User: The target is a phage head-tail connector protein from Bacillaceae.

Target sequence: MALVEDVATIGQIDKLKYAEYLSVMVPLLLEFAEDKCNNKFDGVDENGNLEPPTGVKVFIAESIKHNLSAQGITSRSMGSVSYSYDTDLPEKIVKHLKPYKKLRW

Starting nanobody, numbered sequentially along the chain: QVQLQESGGGLVQAGGSLRLSCAASGTISRIFVMGWYRQAPGKERELVASIASNGGTNYADSVKGRFTISRDNAKNTVYLQMNSLKPEDTAVYYCAVFLLERGPPVSLYLYWGQGTQVTVSS

The predicted pose of the binder on its target:
């Protein structure tokens, strides 16, 4: 399954209602997880779809749920819309990344 | 700041194929996600497909297996290959891009193209 579908399932997120939001936030939070872990999550399944570790998927799903409770989503034809993303996440969410952190030397 | 040029729409018979293209110009160094949306008369605009800078894709259920999104980062161009077209695929197709500005806070800006008509006759 595609990563967006996995994340939506894990987080019980309505993928039809939030399709636009998921299309940008899933890859963004994957990059955040890679930076936080000093790691790369570029593994793929047998169909070539991105398949990061389950704990990384849980982190992404919980981060989206957390941020959805805090903001509305807007879009405009022929213009721009902005989203702000707060990277100060609760420890209960960030803890899912602990097994995947690599040491910096 | 971003200009989008769509092409490839038109009239096609059911079962046929079309390839849509969308080239981005202007302030393009921060393009993060590119995608296609469509709007049929009397309906809301819906996601068709999107592709992130790392190659990750997302498809609407109604087009999976028939449509393929791809991007050429060197040309800042996104493509939608539409195969096995059905009359219900008839819509105006819009290119969209999200620009990412990294900083506190992280900001995303959405830009839309003007749209290209796709008409699938039975």
């Amino acid at each position: 399954m595609a990563l967006v579908e996995d994340v939506a399932t894990i987080g019980q997120i309505d993928k039809l209602k939030y399709a636009e939001y998921l299309s940008v936030m899933v890859p963004l939070l994957l990059e955040f997880a890679e930076d936080k872990c000093n790691n790369k999550f570029d593994g793929v399944d047998e169909n070539g779809n991105l398949e990061p570790p389950t704990g990384v998927k849980v982190f992404i799903a919980e981060s989206i749920k957390h941020n959805l409770s805090a903001q509305g989503i807007t879009s405009r034809s022929m213009g721009s819309v902005s989203y702000s993303y707060d990277t100060d996440l609760p420890e209960k969410i960030v803890k899912h990344l602990k097994p995947y952190k690599k040491l910096r030397w | 700041q971003v200009q989008l040029q769509e092409s490839g729409g038109g009239l096609v018979q059911a079962g046929g194929s079309l390839r849509l293209s969308c080239a981005a110009s202007g302030t393009i160094s921060r393009i993060f996600v590119m995608g296609w949306y469509r709007q049929a008369p009397g309906k809301e605009r819906e996601l068709v497909a999107s592709i992130a800078s790392n190659g990750g894709t997302n498809y609407a259920d109604s087009v999976k297996g028939r449509f393929t999104i791809s991007r050429d980062n060197a040309k800042n161009t996104v493509y939608l290959q539409m195969n096995s077209l059905k009359p219900e695929d008839t819509a105006v197709y819009y290119c969209a891009v999200f620009l990412l500005e990294r900083g506190p806070p992280v900001s995303l800006y959405l830009y839309w193209g003007q749209g290209t008509q796709v008409t699938v006759s039975s």

Model: All structures and outcomes here come from computation, and none is measured by experiment.

User: With the starting nanobody as the reference, what does E101->P in CDR3 do?

Model: The variant is a poorer predicted binder. E101 has no lasting contact with the target, so the contacts do not explain why the model finds no reliable pose. Proline may restrict the loop's shape unfavorably.

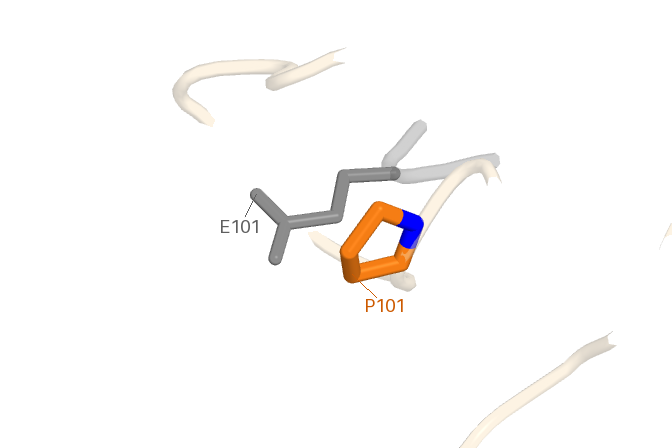
E101->P on the reference pose, with the old side chain gray and the new one orange; target residues, blue in these close-ups, are too distant to appear. In every panel, a dashed line is a polar contact in that particular model; some don't hold up in repeat predictions, and the text doesn't count them.

User: What about F32->Y in CDR1?

Model: Predicted affinity is lower. F32 rests against the target's helical residues P27, L28 and E31, while the tyrosine variant has no dependable placement. The added hydroxyl may be hard to accommodate on this largely nonpolar patch.

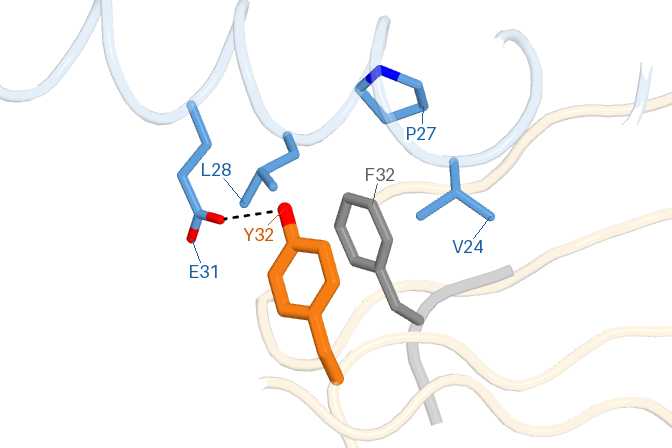
F32->Y beside target V24, P27, L28 and E31.

User: How does L110->M in CDR3 fare?

Model: It comes out behind in the prediction. L110 packs against V81 on a target strand, and their backbones share a hydrogen bond. With methionine the pose is uncertain, perhaps because a flexible, unbranched side chain steadies this pairing less well.

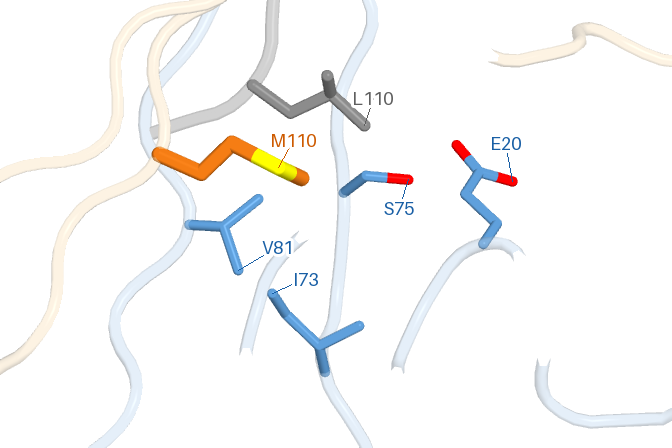
L110->M with target E20, I73, S75 and V81.

User: And F98->R, also in CDR3?

Model: The modelled interface deteriorates. F98 touches target E20, V24 and Y83, spanning helix and strand. Arginine could in principle pair with E20, but no convincing complex emerges, suggesting that a charge cannot substitute for the ring's packing.

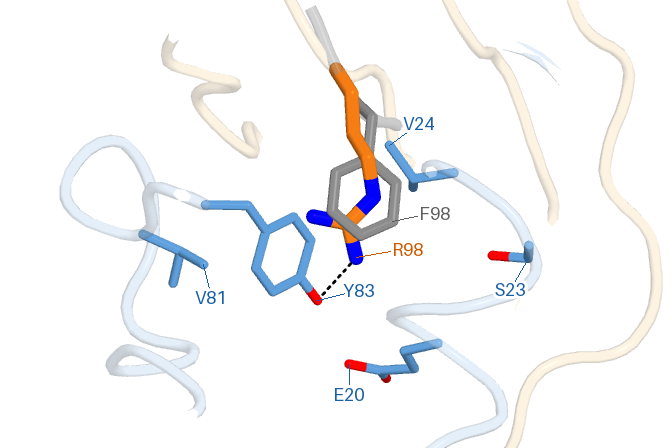
F98->R among target E20, S23, V24, V81 and Y83.

User: What happens with F98->M?

Model: This variant is less likely to bind, by the model, and its position on the target is unresolved. Methionine is hydrophobic, so the fit against target V24 and Y83 seems to depend on phenylalanine's broad, flat shape as well.

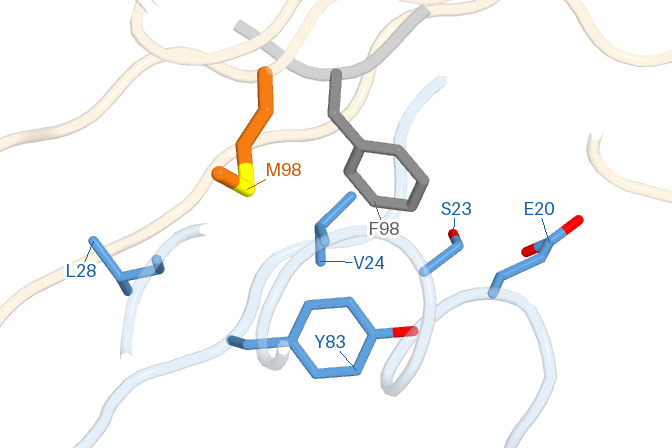
F98->M among target E20, S23, V24, L28 and Y83.

User: What is the effect of P105->G in CDR3?

Model: Predicted affinity drops. P105 lies against the target's strand residue S84. Glycine removes that side chain and frees the backbone, and either change could account for the lack of a settled pose.

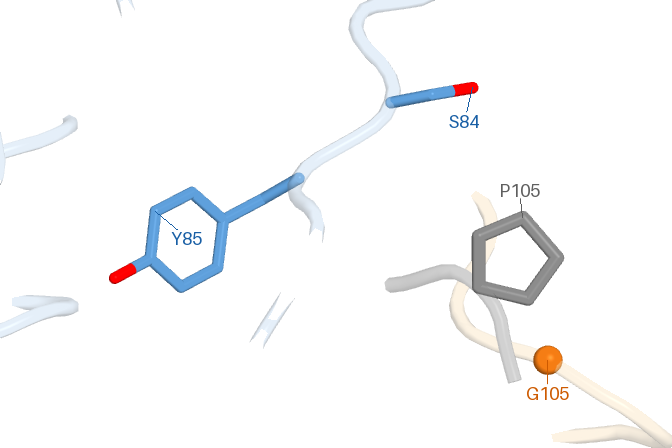
P105->G on the reference pose, near target S84 and Y85.

User: How about V33->Y in CDR1?

Model: It is a poorer predicted binder. V33 makes a compact hydrophobic contact with target V24. The much larger tyrosine probably crowds the helix, and the model cannot place the variant reliably.

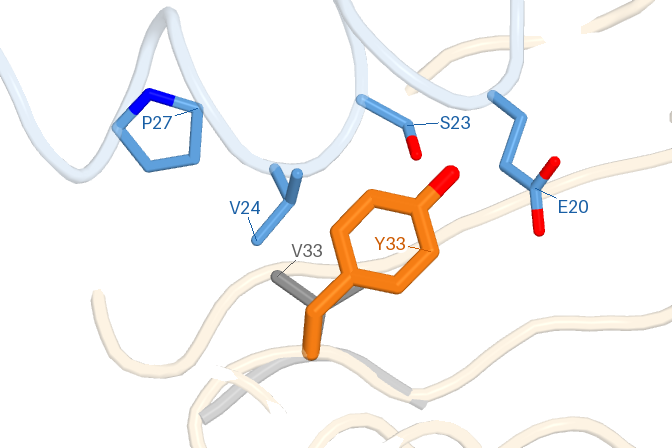
V33->Y on the reference pose, facing target E20, S23, V24 and P27.

User: What does V106->N do in CDR3?

Model: The variant falls behind in the prediction, with no trustworthy pose. V106 packs on target L28 and forms a backbone hydrogen bond with target Y85. Asparagine is polar and less suited to strands, so it may undermine both roles.

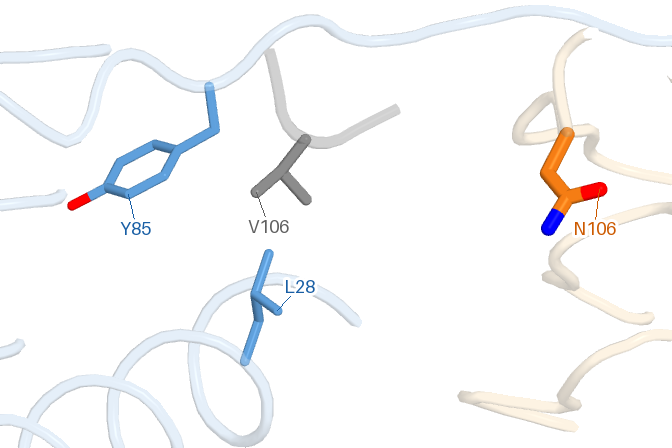
V106->N on the reference pose, beside target L28 and Y85.

User: And F98->S?

Model: The modelled interface worsens, and the docking is uncertain. Small, polar serine presumably leaves a gap where the ring meets target E20, V24 and Y83. Neither arginine, methionine nor serine stands in for phenylalanine here.

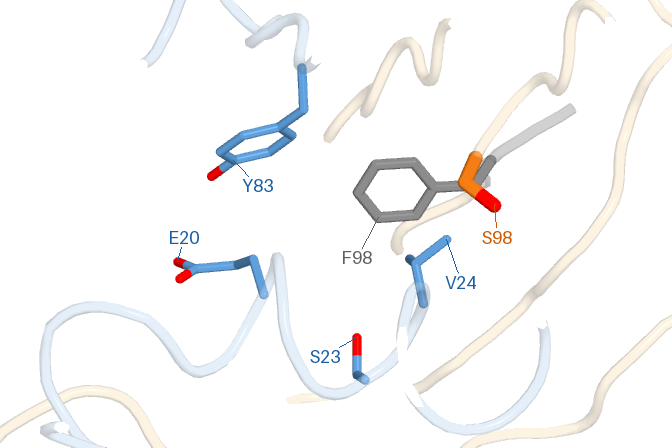
F98->S with target E20, S23, V24 and Y83.

User: What comes of N58->Y in CDR2?

Model: Predicted affinity is much higher, and this variant becomes the reference. N58 packs only on target V4, whereas tyrosine also reaches A19 and S23. Their small side chains plausibly leave room for a ring to lie against the helix.

Elsewhere, the binder's Y37 gains a hydrogen bond to target E20, and its N54 gains one to the backbone of target P27, while its F32 loses contact with target E31. The benefit may therefore include a subtle reseating of the nanobody.

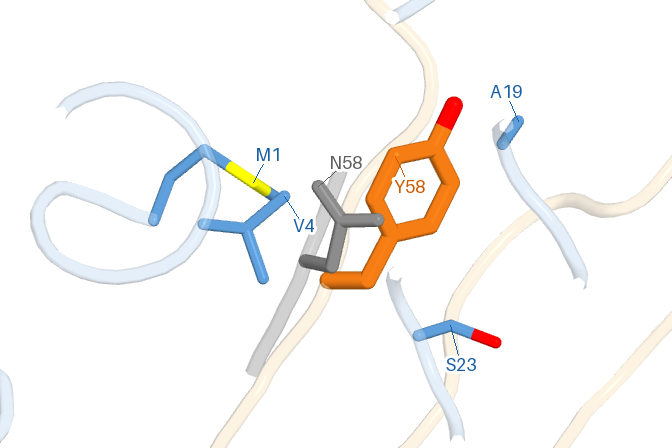
N58->Y with target M1, V4, A19 and S23.

User: With Y58 in place, what does N54->D in CDR2 do?

Model: The variant is far less likely to bind, by the model. N54 hydrogen-bonds to the backbone of target P27, but aspartate only grazes target L30 and L50. The likely reason is that asparagine's amide can donate a hydrogen bond to a backbone carbonyl, which a charged carboxylate cannot.

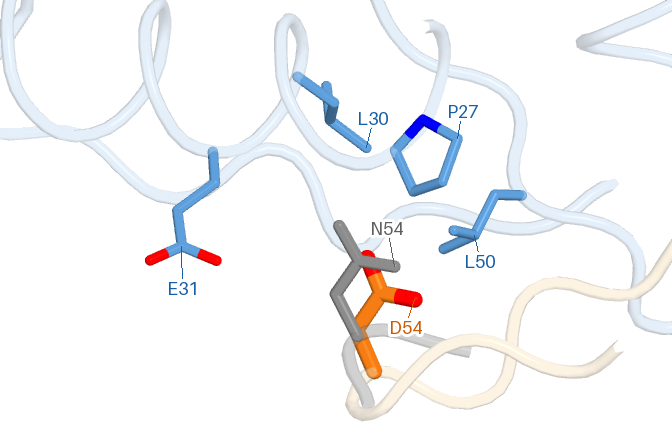
N54->D near target P27, L30, E31 and L50.

User: How does R102->Y in CDR3 compare?

Model: Predicted affinity is about the same, so the reference keeps arginine. R102 forms a salt bridge with target E31 in the starting design, but in the reference it merely brushes E31 and D35. Tyrosine makes no persistent contact, so little seems to be lost or gained.

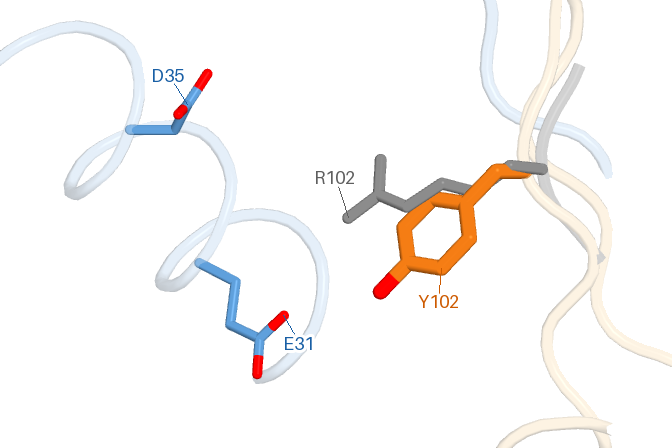
R102->Y near target E31 and D35.

User: What about L110->E?

Model: It comes out far behind in the prediction, and the nanobody adopts a different pose. Leucine's packing and backbone bond with target V81 are gone. Glutamate instead hydrogen-bonds to target Q71 and Y85, packs on Y85 and pairs with its backbone. A charge probably suits the site beside V81 poorly, and the new contacts evidently do not compensate.

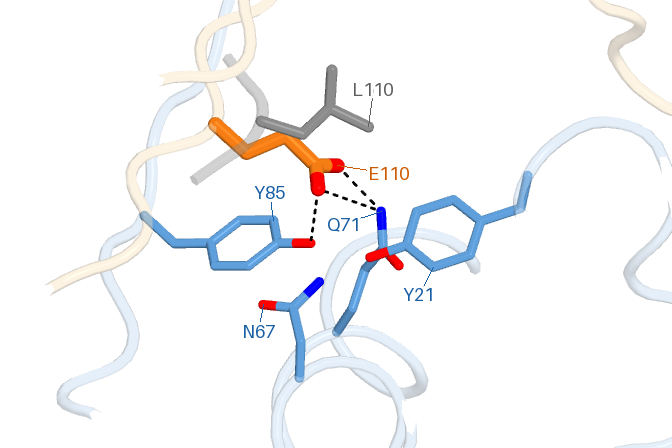
L110->E with target Y21, N67, Q71 and Y85, the reference binder laid onto the variant's pose.

User: And P105->I?

Model: The modelled interface is essentially unchanged, and proline stays. Its packing on target S84 gives way to light touches on S84, Y85 and D86. Given the earlier glycine result, this position may need some bulk or backbone restraint rather than proline specifically.

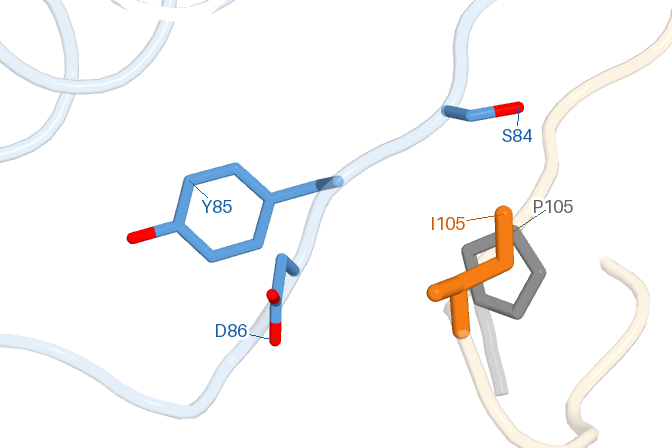
P105->I alongside target S84, Y85 and D86.

User: What does F32->Y do now that Y58 is present?

Model: It is a much poorer predicted binder. In this reference F32 packs on target P27 and L28, and adding the hydroxyl again leaves no credible pose. Seeing this in both backgrounds supports a preference for a purely nonpolar ring.

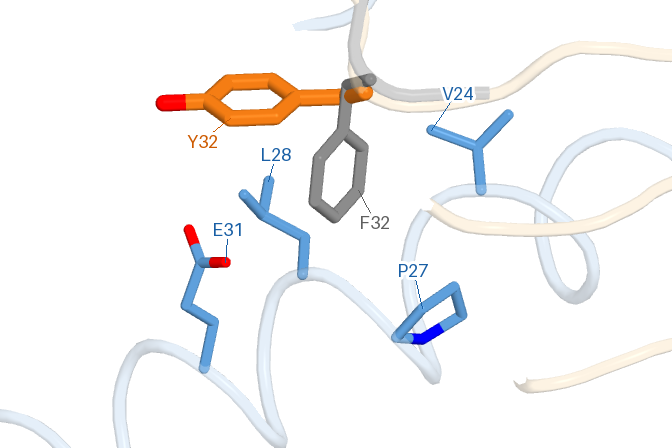
F32->Y on the reference pose, beside target V24, P27, L28 and E31.

User: How does G56->M in CDR2 turn out?

Model: It comes out roughly level in the prediction and is not carried forward. Glycine scarcely touches the target's loop residue L50, while methionine packs on its helical L3, V26 and P27. The binder's S107 also gains a hydrogen bond to target S84, but its N54 loses the bond to the P27 backbone. These gains and losses may cancel.

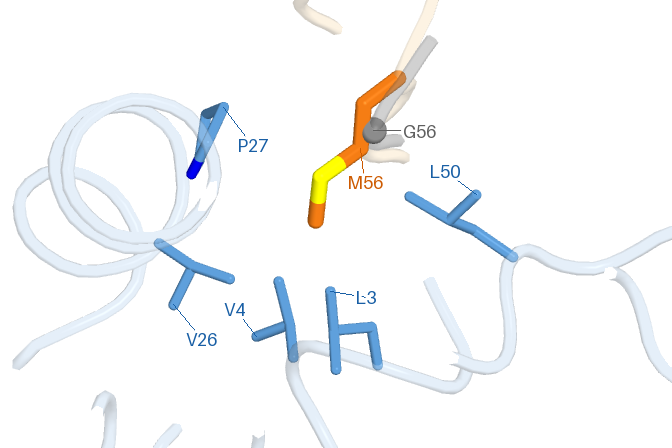
G56->M among target L3, V4, V26, P27 and L50.

User: What is the result of S50->P in CDR2?

Model: The modelled interface deteriorates sharply, with no well-defined pose. S50 makes only glancing contact with target S23, which hardly explains so large an effect. Proline lacks a backbone NH and may distort the nanobody strand that supports CDR2.

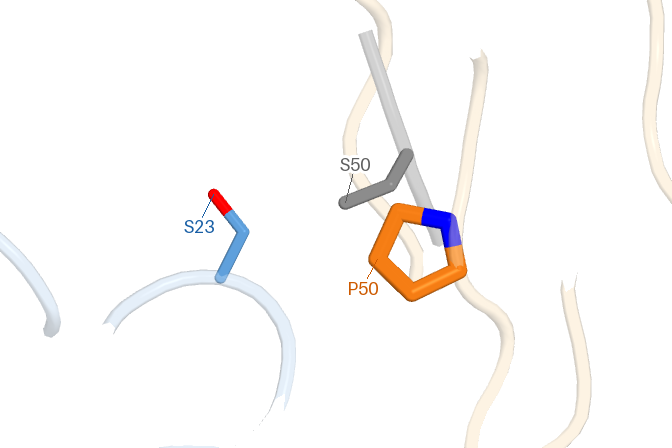
S50->P opposite target S23.

User: And Y58->D?

Model: Predicted affinity is far lower, and the model settles on no reliable arrangement. Short, charged aspartate is unlikely to cover target V4, A19 and S23 as tyrosine does. Together with the asparagine comparison, this suggests that the patch favors a large packing surface.

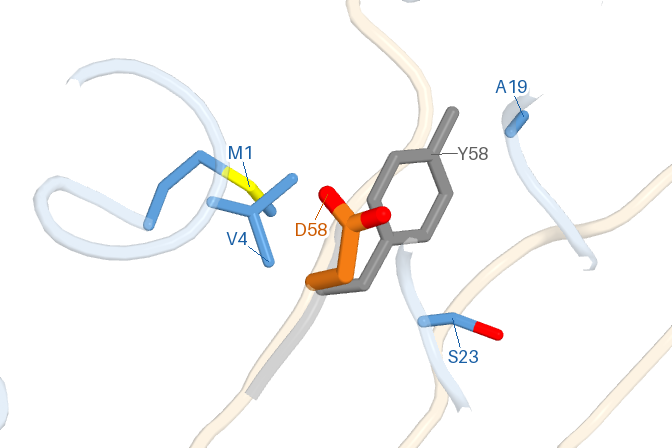
Y58->D on the reference pose, with target M1, V4, A19 and S23.

User: What does G56->V do?

Model: The variant is a better predicted binder and becomes the reference. Valine trades glycine's faint contact with target L50 for packing on target P27. Unlike methionine, it leaves the binder's N54 hydrogen-bonded to the P27 backbone, so a compact side chain may add packing without disturbing its neighbor.

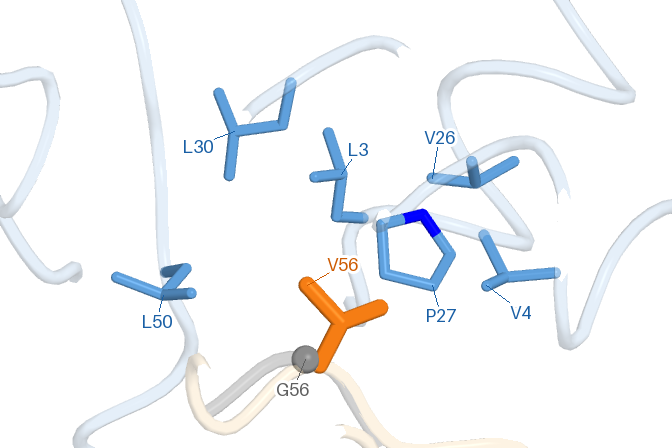
G56->V among target L3, V4, V26, P27, L30 and L50.

User: Which design is best overall?

Model: The one carrying N58->Y and G56->V, which is a far better predicted binder than the start and has a confidently modelled interface.

Final sequence: QVQLQESGGGLVQAGGSLRLSCAASGTISRIFVMGWYRQAPGKERELVASIASNGVTYYADSVKGRFTISRDNAKNTVYLQMNSLKPEDTAVYYCAVFLLERGPPVSLYLYWGQGTQVTVSS

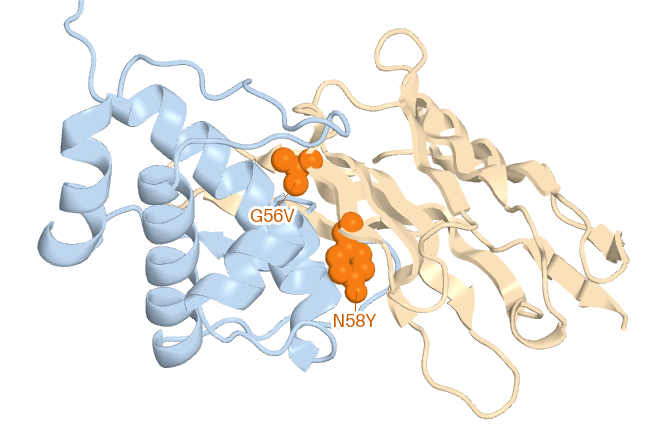
The final complex, with the target pale blue, the binder pale orange and the side chains that differ from the start as orange spheres.

User: What does this target want from a binder?

Model: The predictions favor close, mostly hydrophobic packing on the target's helical face from A19 to L28. On the binder, that means phenylalanine at 32 against P27 and L28, a small valine at 33 against V24, tyrosine at 58 over A19 and S23, and a compact valine at 56 on P27. Phenylalanine at 98 links this helix to the target's Y83.

They also favor pairing CDR3 with the target's strand. The binder's V106, L108 and L110 make backbone hydrogen bonds to target Y85, Y83 and V81, respectively, while their nonpolar side chains pack on target L28, V24 and V81.

Among polar contacts, the best supported is the binder's N54 amide bonding to the target's P27 backbone. The final model also has binder Y37 hydrogen-bonded to target E20, and salt bridges from binder R30 and K64 to target E31 and E5, though no variant tests these directly.

Binder positions 102 and 105 tolerate tyrosine and isoleucine, respectively, without predicted gain. The predictions disfavor acidic residues at 54, 58 and 110, a hydroxyl on the ring at 32, tyrosine's bulk at 33, loss of the ring at 98, asparagine at 106, methionine at 110, glycine at 105, and proline at 50 or 101.